Student: Which surface of the target does this nanobody cover? The target is a putative Se/S carrier protein-like domain-containing protein from Bacillota, possibly just one domain of it.

Target sequence: MEQEYILSFSSFYKAAYAEDMLEESGIRSTMKKLPPELIRSCGTGLYLRSSDIEEVLRVLDNKQIVPLGVFRIKREGKNRKSYIRVR

Starting nanobody: QVQLVETGGGLVQPGGSLRLSCAASGFEVEFRPVGWARQVPGKGLEWVSYIDPDGDTNYQSSVKGRFTISRDNAKSTVYLQMNSLKPEDTAVYYCARPRFFFADFRDFSPRNYWGQGTQVTVSS

In silico complex, binder last:
Amino acid sequence: MEQEYILSFSSFYKAAYAEDMLEESGIRSTMKKLPPELIRSCGTGLYLRSSDIEEVLRVLDNKQIVPLGVFRIKREGKNRKSYIRVR
Amino acid sequence: QVQLVETGGGLVQPGGSLRLSCAASGFEVEFRPVGWARQVPGKGLEWVSYIDPDGDTNYQSSVKGRFTISRDNAKSTVYLQMNSLKPEDTAVYYCARPRFFFADFRDFSPRNYWGQGTQVTVSS
């Protein structure tokens, strides 16, 4: 089952580089502004859907990319979301 | 998913103006180079203008000073204001975005995201 995730990064260009590496591996993701509660340094992150987040993280790790945080999106209503840190 | 939709084309007299719009979805326009290419009758595809994520604008020499690219991030839209139009500007205009962030906009990969195109005809 696919879940929705947000990956946060320490810089904009690290997020952009991660997006390109995932794209090369056939993993679609989208750069977007982070929700305010997830911002620690860079306000931009990667949004993606995956049934195997560990594979996504392995692809990034093979390119020496470690996200600042990994969050699962939990939808609790039409316009309500919460974020569960999974790394 | 990523989708680009052009509007604003039409028939205009030499010296006239048109404004093209590119409505983007599936990504944030402020995080990718987005721009315009055109297919001139009897010639290949050529780049026209693009705007970088930092807001820097770039123009092919034949349009510099006459065309202005801009974007409205809140509306997810990129604009091309075309002034002092000439018959040589007659073309199908495509909105485009590179597939990769670090790709050069001027390299026309089939893997790029392309709009459907909008016809601009400059004729007296």

Tutor: It covers a helix and the neighbouring strands. The target's helix offers aromatic and nonpolar surface at Phe12, Tyr13, Ala16 and Tyr17, then turns acidic at Glu19, Asp20, Glu23 and Glu24. All structures and binding effects here are predictions, with nothing measured. Numbering runs sequentially along each chain, without an antibody scheme.

In the binder's CDR1 loop, Phe31 rests against target Phe12 and strand residues Met31, Lys32, Lys33 and Thr44, while Arg32 forms a salt bridge with target Glu19. The binder's CDR3 loop lays Arg99, Phe100, Phe101 and Phe102 along the helix. Each mutant is compared with the parent sequence, meaning the best design so far.

Student: What does R99K do in CDR3?

Tutor: Predicted affinity is about the same, so the parent sequence stays. Arg99 lies against target Glu23 and forms a salt bridge with it. Lysine keeps the packing and positive charge but loses the bridge, while binder Tyr113 gains a hydrogen bond to Glu23, which may compensate.

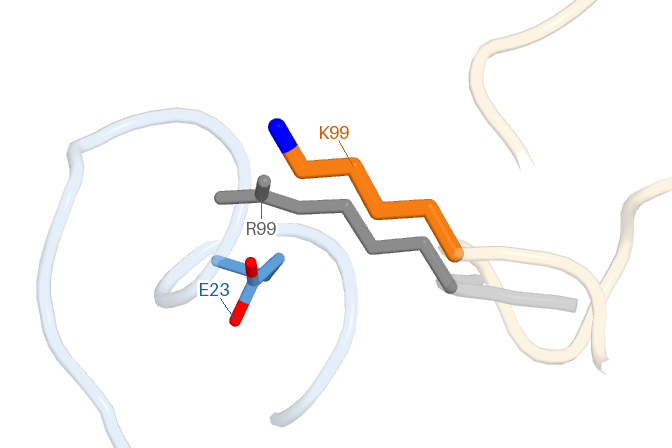
R99K beside target Glu23, with the old side chain gray, the new one orange and target residues blue. The close-ups each come from a single predicted structure, whose polar contacts are dashed; the description keeps to bonds found in a majority of the models.

Student: How about F31S+F100H+F101H?

Tutor: That mutant is a poorer predicted binder. Ser31 gives up the contacts of Phe31. His100 still touches target Asp20 and hydrogen-bonds to Glu24, but no longer packs against Glu23 or Glu24. His101 leaves target Phe12 and hydrogen-bonds to Glu19. The binder shifts, and its Arg99 loses the salt bridge. New polar contacts apparently fail to replace the lost packing, though no single mutation can be blamed.

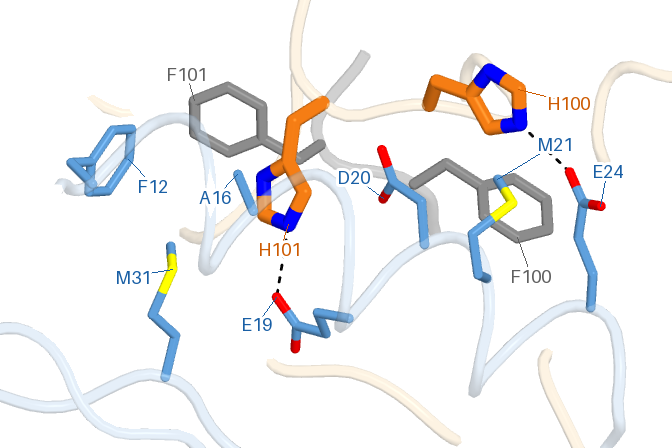
F101H and F100H with target residues including Phe12, Ala16, Glu19, Asp20 and Glu24.

Student: What happens with F31W+D54Y+F100R?

Tutor: Predicted affinity is far lower, and the binder has no reliable placement. In the parent sequence, Phe31 sits against the target's strands, Phe100 lies on the helix, and Asp54 in CDR2 makes no lasting contact. Changing either phenylalanine could be responsible, but their effects are mixed here.

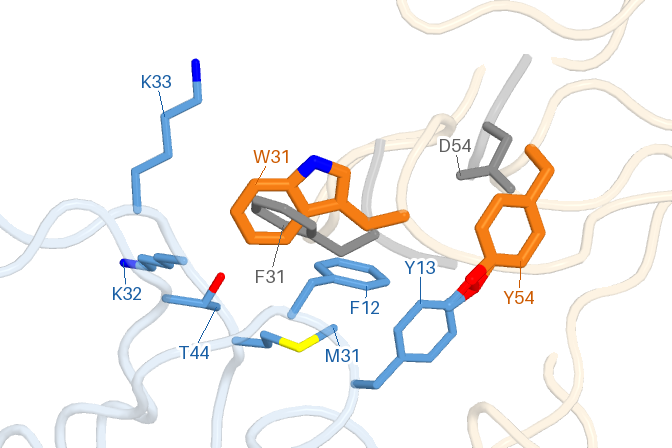
F31W and D54Y with target Phe12, Tyr13, Met31, Lys32, Lys33 and Thr44.

Student: And F100H alone?

Tutor: It is a far poorer predicted binder. Phe100 lies across target Asp20, Glu23 and Glu24, whereas histidine leaves the docking uncertain. Acidic side chains have nonpolar methylene groups too, and a larger, less polar ring may cover them better. The contacts don't explain why the earlier combination containing F100H suffers less.

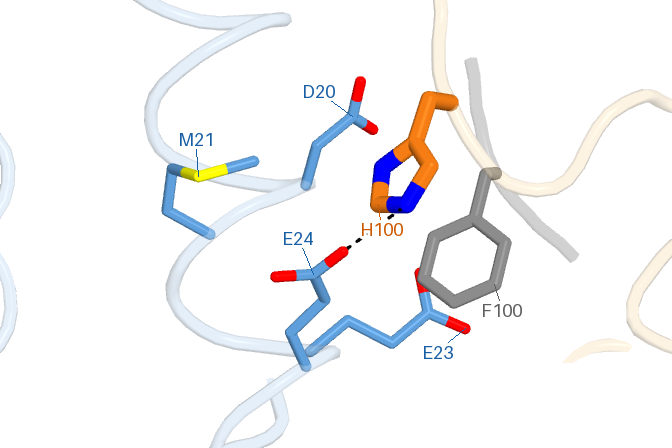
F100H with target Asp20, Met21, Glu23 and Glu24.

Student: What about F101I, next door?

Tutor: Predicted affinity is essentially unchanged, and Phe101 stays. Its ring touches target Phe12 and Ala16, while isoleucine touches Tyr13, Ala16 and Tyr17. The backbone hydrogen bond to target Asp20 survives as some neighbouring contacts rearrange. This suggests that a hydrophobic side chain can serve here without being aromatic.

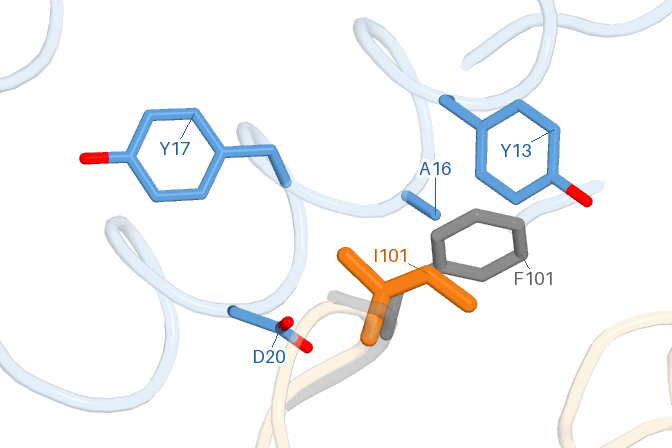
F101I with target Tyr13, Ala16, Tyr17 and Asp20, the old binder laid onto the new pose.

Student: How does Y113R fare, at the end of CDR3?

Tutor: It is an equally good predicted binder, roughly, and is not kept. Tyr113 only grazes target Glu23, while arginine forms a salt bridge with it. Binder Arg99 also gains a hydrogen bond to the Glu23 backbone, but Phe31 loses contact with target Lys32. An exposed salt bridge may add little, since water already solvates both charges well.

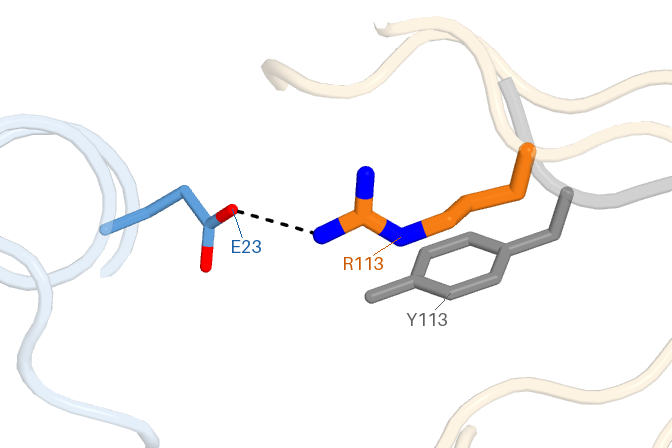
Y113R beside target Glu23.

Student: What comes of D54N+F102N+R111D?

Tutor: Predicted affinity is lower, with no dependable arrangement of the complex. Binder Asp54 and Arg111 have no stable target contacts, but Phe102 nestles against target Tyr13, Ala16 and Tyr17 and makes a backbone hydrogen bond to Asp20. Losing that ring is a plausible cause, although the charge changes could also matter.

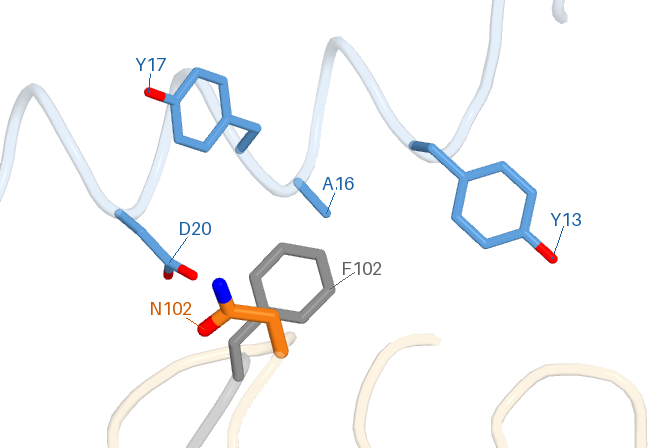
F102N with target Tyr13, Ala16, Tyr17 and Asp20.

Student: What is the effect of F100K?

Tutor: Predicted affinity is much lower. The ring's packing against target Asp20, Glu23 and Glu24 gives way to a complex too uncertain to interpret. Lysine might look ideal beside these acids, but the position seems to need a broad ring more than an opposite charge.

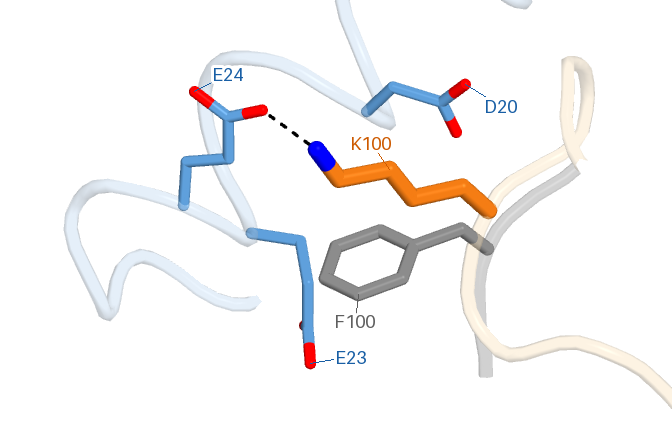
F100K with target Asp20, Glu23 and Glu24.

Student: And E28D+F31Q+F102Y?

Tutor: This is a far poorer predicted binder, with no trustworthy pose. In the parent sequence, Glu28 only brushes target Met31 and Lys32, while Phe31 and Phe102 are well engaged. Glutamine removes the ring facing the strands, and tyrosine adds a hydroxyl near the helix. Either could hurt, but neither is isolated.

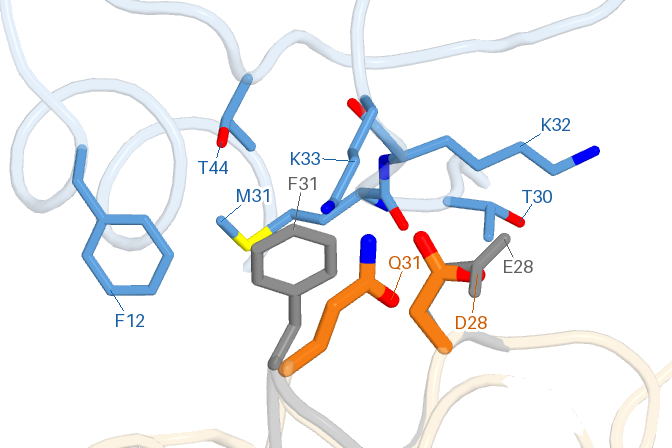
F31Q and E28D laid onto the earlier pose, with target residues including Phe12, Met31, Lys32 and Thr44.

Student: How does F102N+F105P+F108L compare?

Tutor: Its predicted affinity is far lower, and its position on the target is unresolved. Of these CDR3 residues, only Phe102 holds steadily to the target in the parent sequence. Both mutants containing F102N do badly, which points to that ring without proving its role.

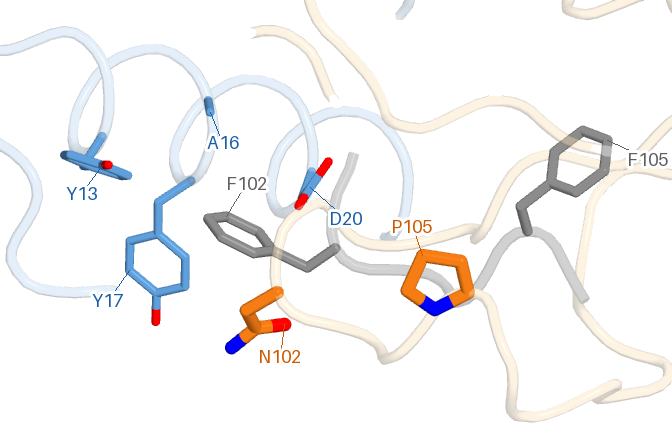
F102N and F105P with target Tyr13, Ala16, Tyr17 and Asp20.

Student: What does R111K do?

Tutor: It gives a better predicted binder and becomes the parent sequence. Neither arginine nor lysine at this CDR3 position keeps contact with the target, though binder Arg99 gains a hydrogen bond to the backbone of target Glu23. The benefit may be indirect, perhaps through the loop's shape.

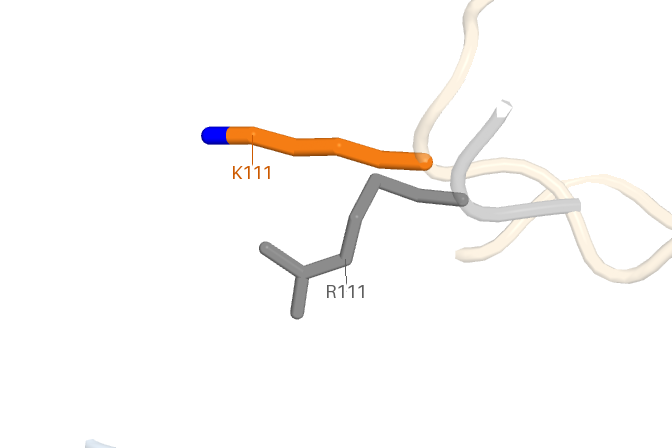
R111K, with no target residue close enough to draw.

Student: What about F101Q?

Tutor: Predicted affinity is far lower. In this parent sequence, Phe101 touches target Phe12, Tyr13 and Ala16, with a backbone hydrogen bond to Asp20. With glutamine, no convincing complex emerges. Since isoleucine is tolerated, the likely problem is a polar amide facing a nonpolar patch.

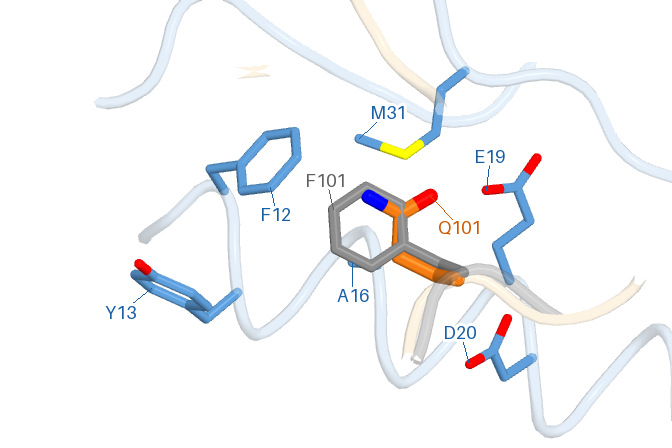
F101Q with target residues including Phe12, Tyr13, Ala16 and Asp20.

Student: And F105P by itself?

Tutor: Predicted affinity hardly moves, so Phe105 remains. Neither residue makes a lasting target contact. This part of CDR3 seems to accept proline's restricted backbone, making it a less likely culprit in the earlier combination.

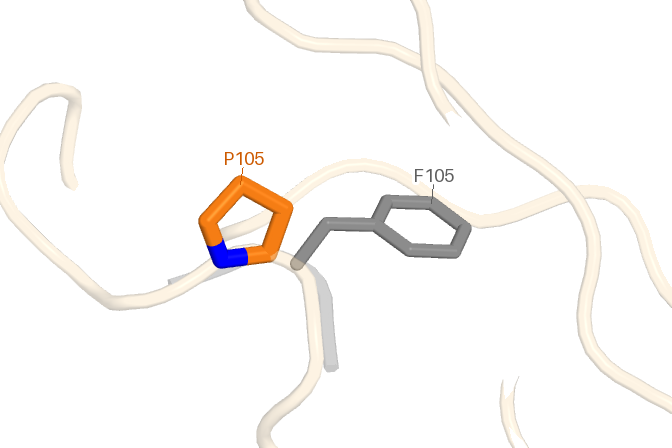
F105P, with no target residue near enough to show.

Student: What happens with F108L+P110G+N112F?

Tutor: Predicted affinity is higher, and all three mutations join R111K in the parent sequence. None of these CDR3 positions has a stable target contact before or after, so contacts don't explain the gain. Glycine frees the backbone and the other mutations alter bulk and polarity, which might help the loop settle, but the credit belongs to the set.

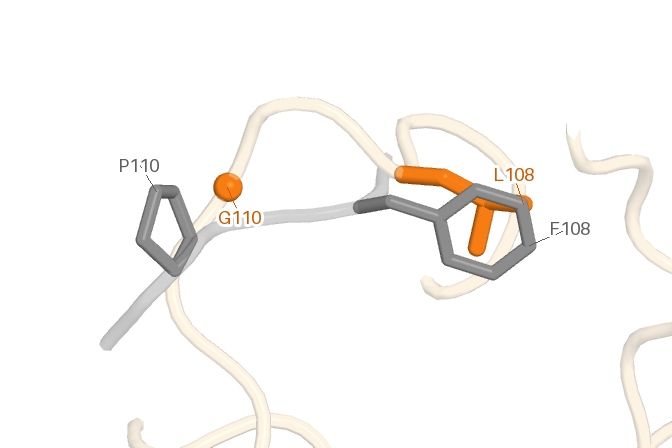
F108L and P110G, with no target residue within drawing range.

Student: How does F31W do on its own?

Tutor: It is a poorer predicted binder. Phe31 here touches target Phe12, Met31, Lys32 and Thr44, and tryptophan keeps those partners while adding Lys33. The larger ring may fit less comfortably, although the contacts show no clear cause. Touching more of the target need not help.

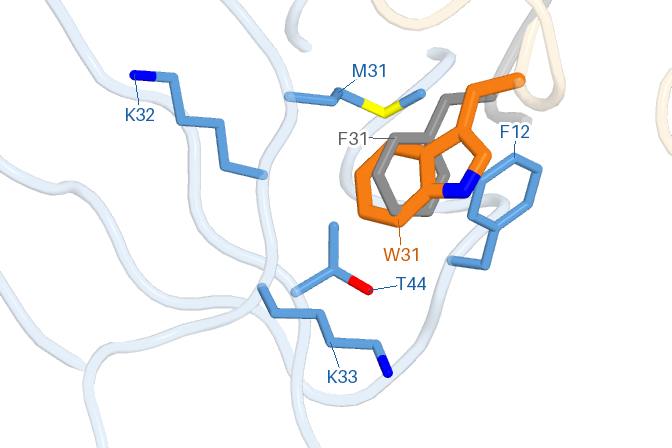
F31W with target Phe12, Met31, Lys32, Lys33 and Thr44.

Student: What about Y113H?

Tutor: This mutant is a better predicted binder, and His113 is carried forward. Tyrosine only skims target Glu23, and histidine makes no persistent contact, so the interface offers no direct explanation. The smaller ring may suit the base of CDR3 better than tyrosine or arginine does.

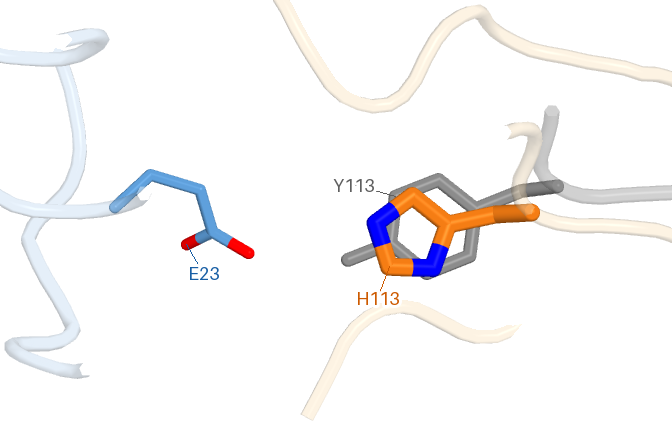
Y113H with target Glu23.

Student: What does F27N do in CDR1?

Tutor: Predicted affinity is much lower. Phe27 makes only glancing contact with target Thr30, and asparagine makes none that lasts. Elsewhere, binder Gln1 loses its hydrogen bond to target Arg28, and Phe31 loses target Thr44. Phe27 may support the shape of CDR1 and so position other residues.

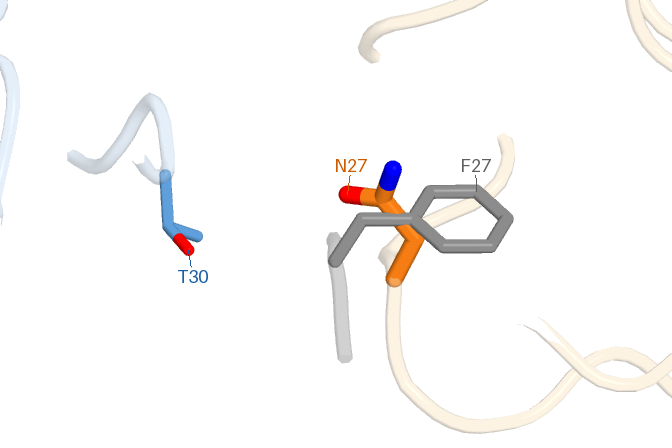
F27N with target Thr30.

Student: And R99F?

Tutor: It makes a far poorer predicted binder. Arginine's packing and salt bridge with target Glu23 dwindle to a faint touch. Binder Gln1 also loses its bond to target Arg28, although Arg32 gains a salt bridge with target Asp20. Given that lysine is tolerated, a long, positive side chain seems to matter more than the particular bridge.

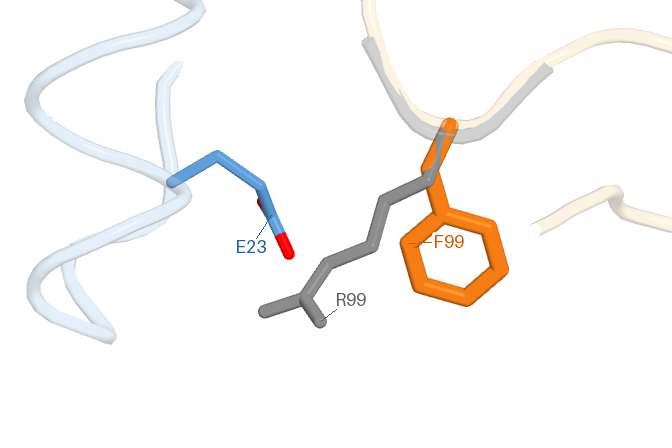
R99F beside target Glu23.

Student: How does F100Y fare?

Tutor: Predicted affinity is about level, so Phe100 stays. Tyrosine preserves the packing against target Asp20, Glu23 and Glu24 and adds a hydrogen bond to Glu24, while binder Gln1 loses its bond to target Arg28. Alongside histidine and lysine, this suggests that the six-membered aromatic ring is what counts.

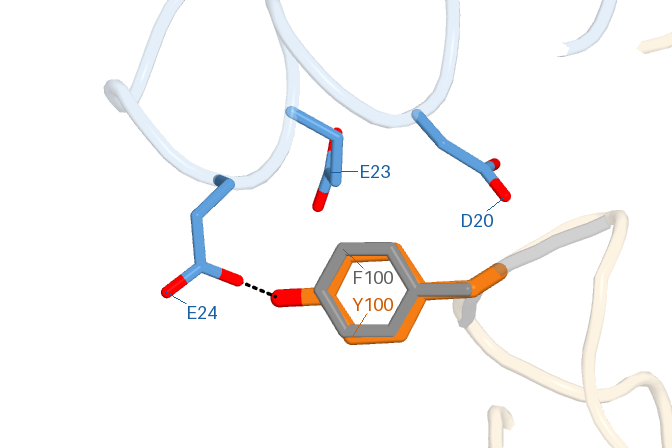
F100Y with target Asp20, Glu23 and Glu24.

Student: Which design is best overall?

Tutor: The one carrying F108L+P110G+R111K+N112F+Y113H. It is a far better predicted binder than the starting nanobody, and its interface is modelled with confidence.

Final sequence: QVQLVETGGGLVQPGGSLRLSCAASGFEVEFRPVGWARQVPGKGLEWVSYIDPDGDTNYQSSVKGRFTISRDNAKSTVYLQMNSLKPEDTAVYYCARPRFFFADFRDLSGKFHWGQGTQVTVSS

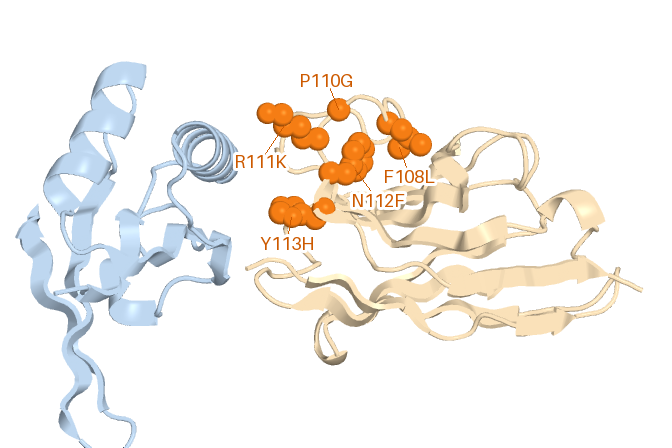
The whole final complex, target pale blue and binder pale orange, with side chains that differ from the start as orange spheres.

Student: So what does this target want from a binder?

Tutor: The predictions favor hydrophobic packing flanked by positive charges. On the binder, they favor phenylalanine at 31 against the strands, phenylalanine or tyrosine at 100 over the acidic stretch, and phenylalanine or isoleucine at 101 near target Ala16. Binder Phe102 appears worth keeping against target Tyr13 and Tyr17, though it changes only in combinations. The backbone at binder positions 101 and 102 hydrogen-bonds to target Asp20.

Binder position 99 suits arginine or lysine beside target Glu23. Binder Arg32 pairs with target Glu19, and Gln1 with target Arg28, but neither is varied. Around this core, the predictions favor keeping Phe27 and adopting Lys111, His113 and the set of Leu108, Gly110 and Phe112, all with little or no direct contact.

They disfavor histidine or lysine at 100, glutamine at 101, phenylalanine at 99, tryptophan at 31 and asparagine at 27. In particular, avoid trading a well-packed ring for a positive charge merely because the target beneath it is acidic.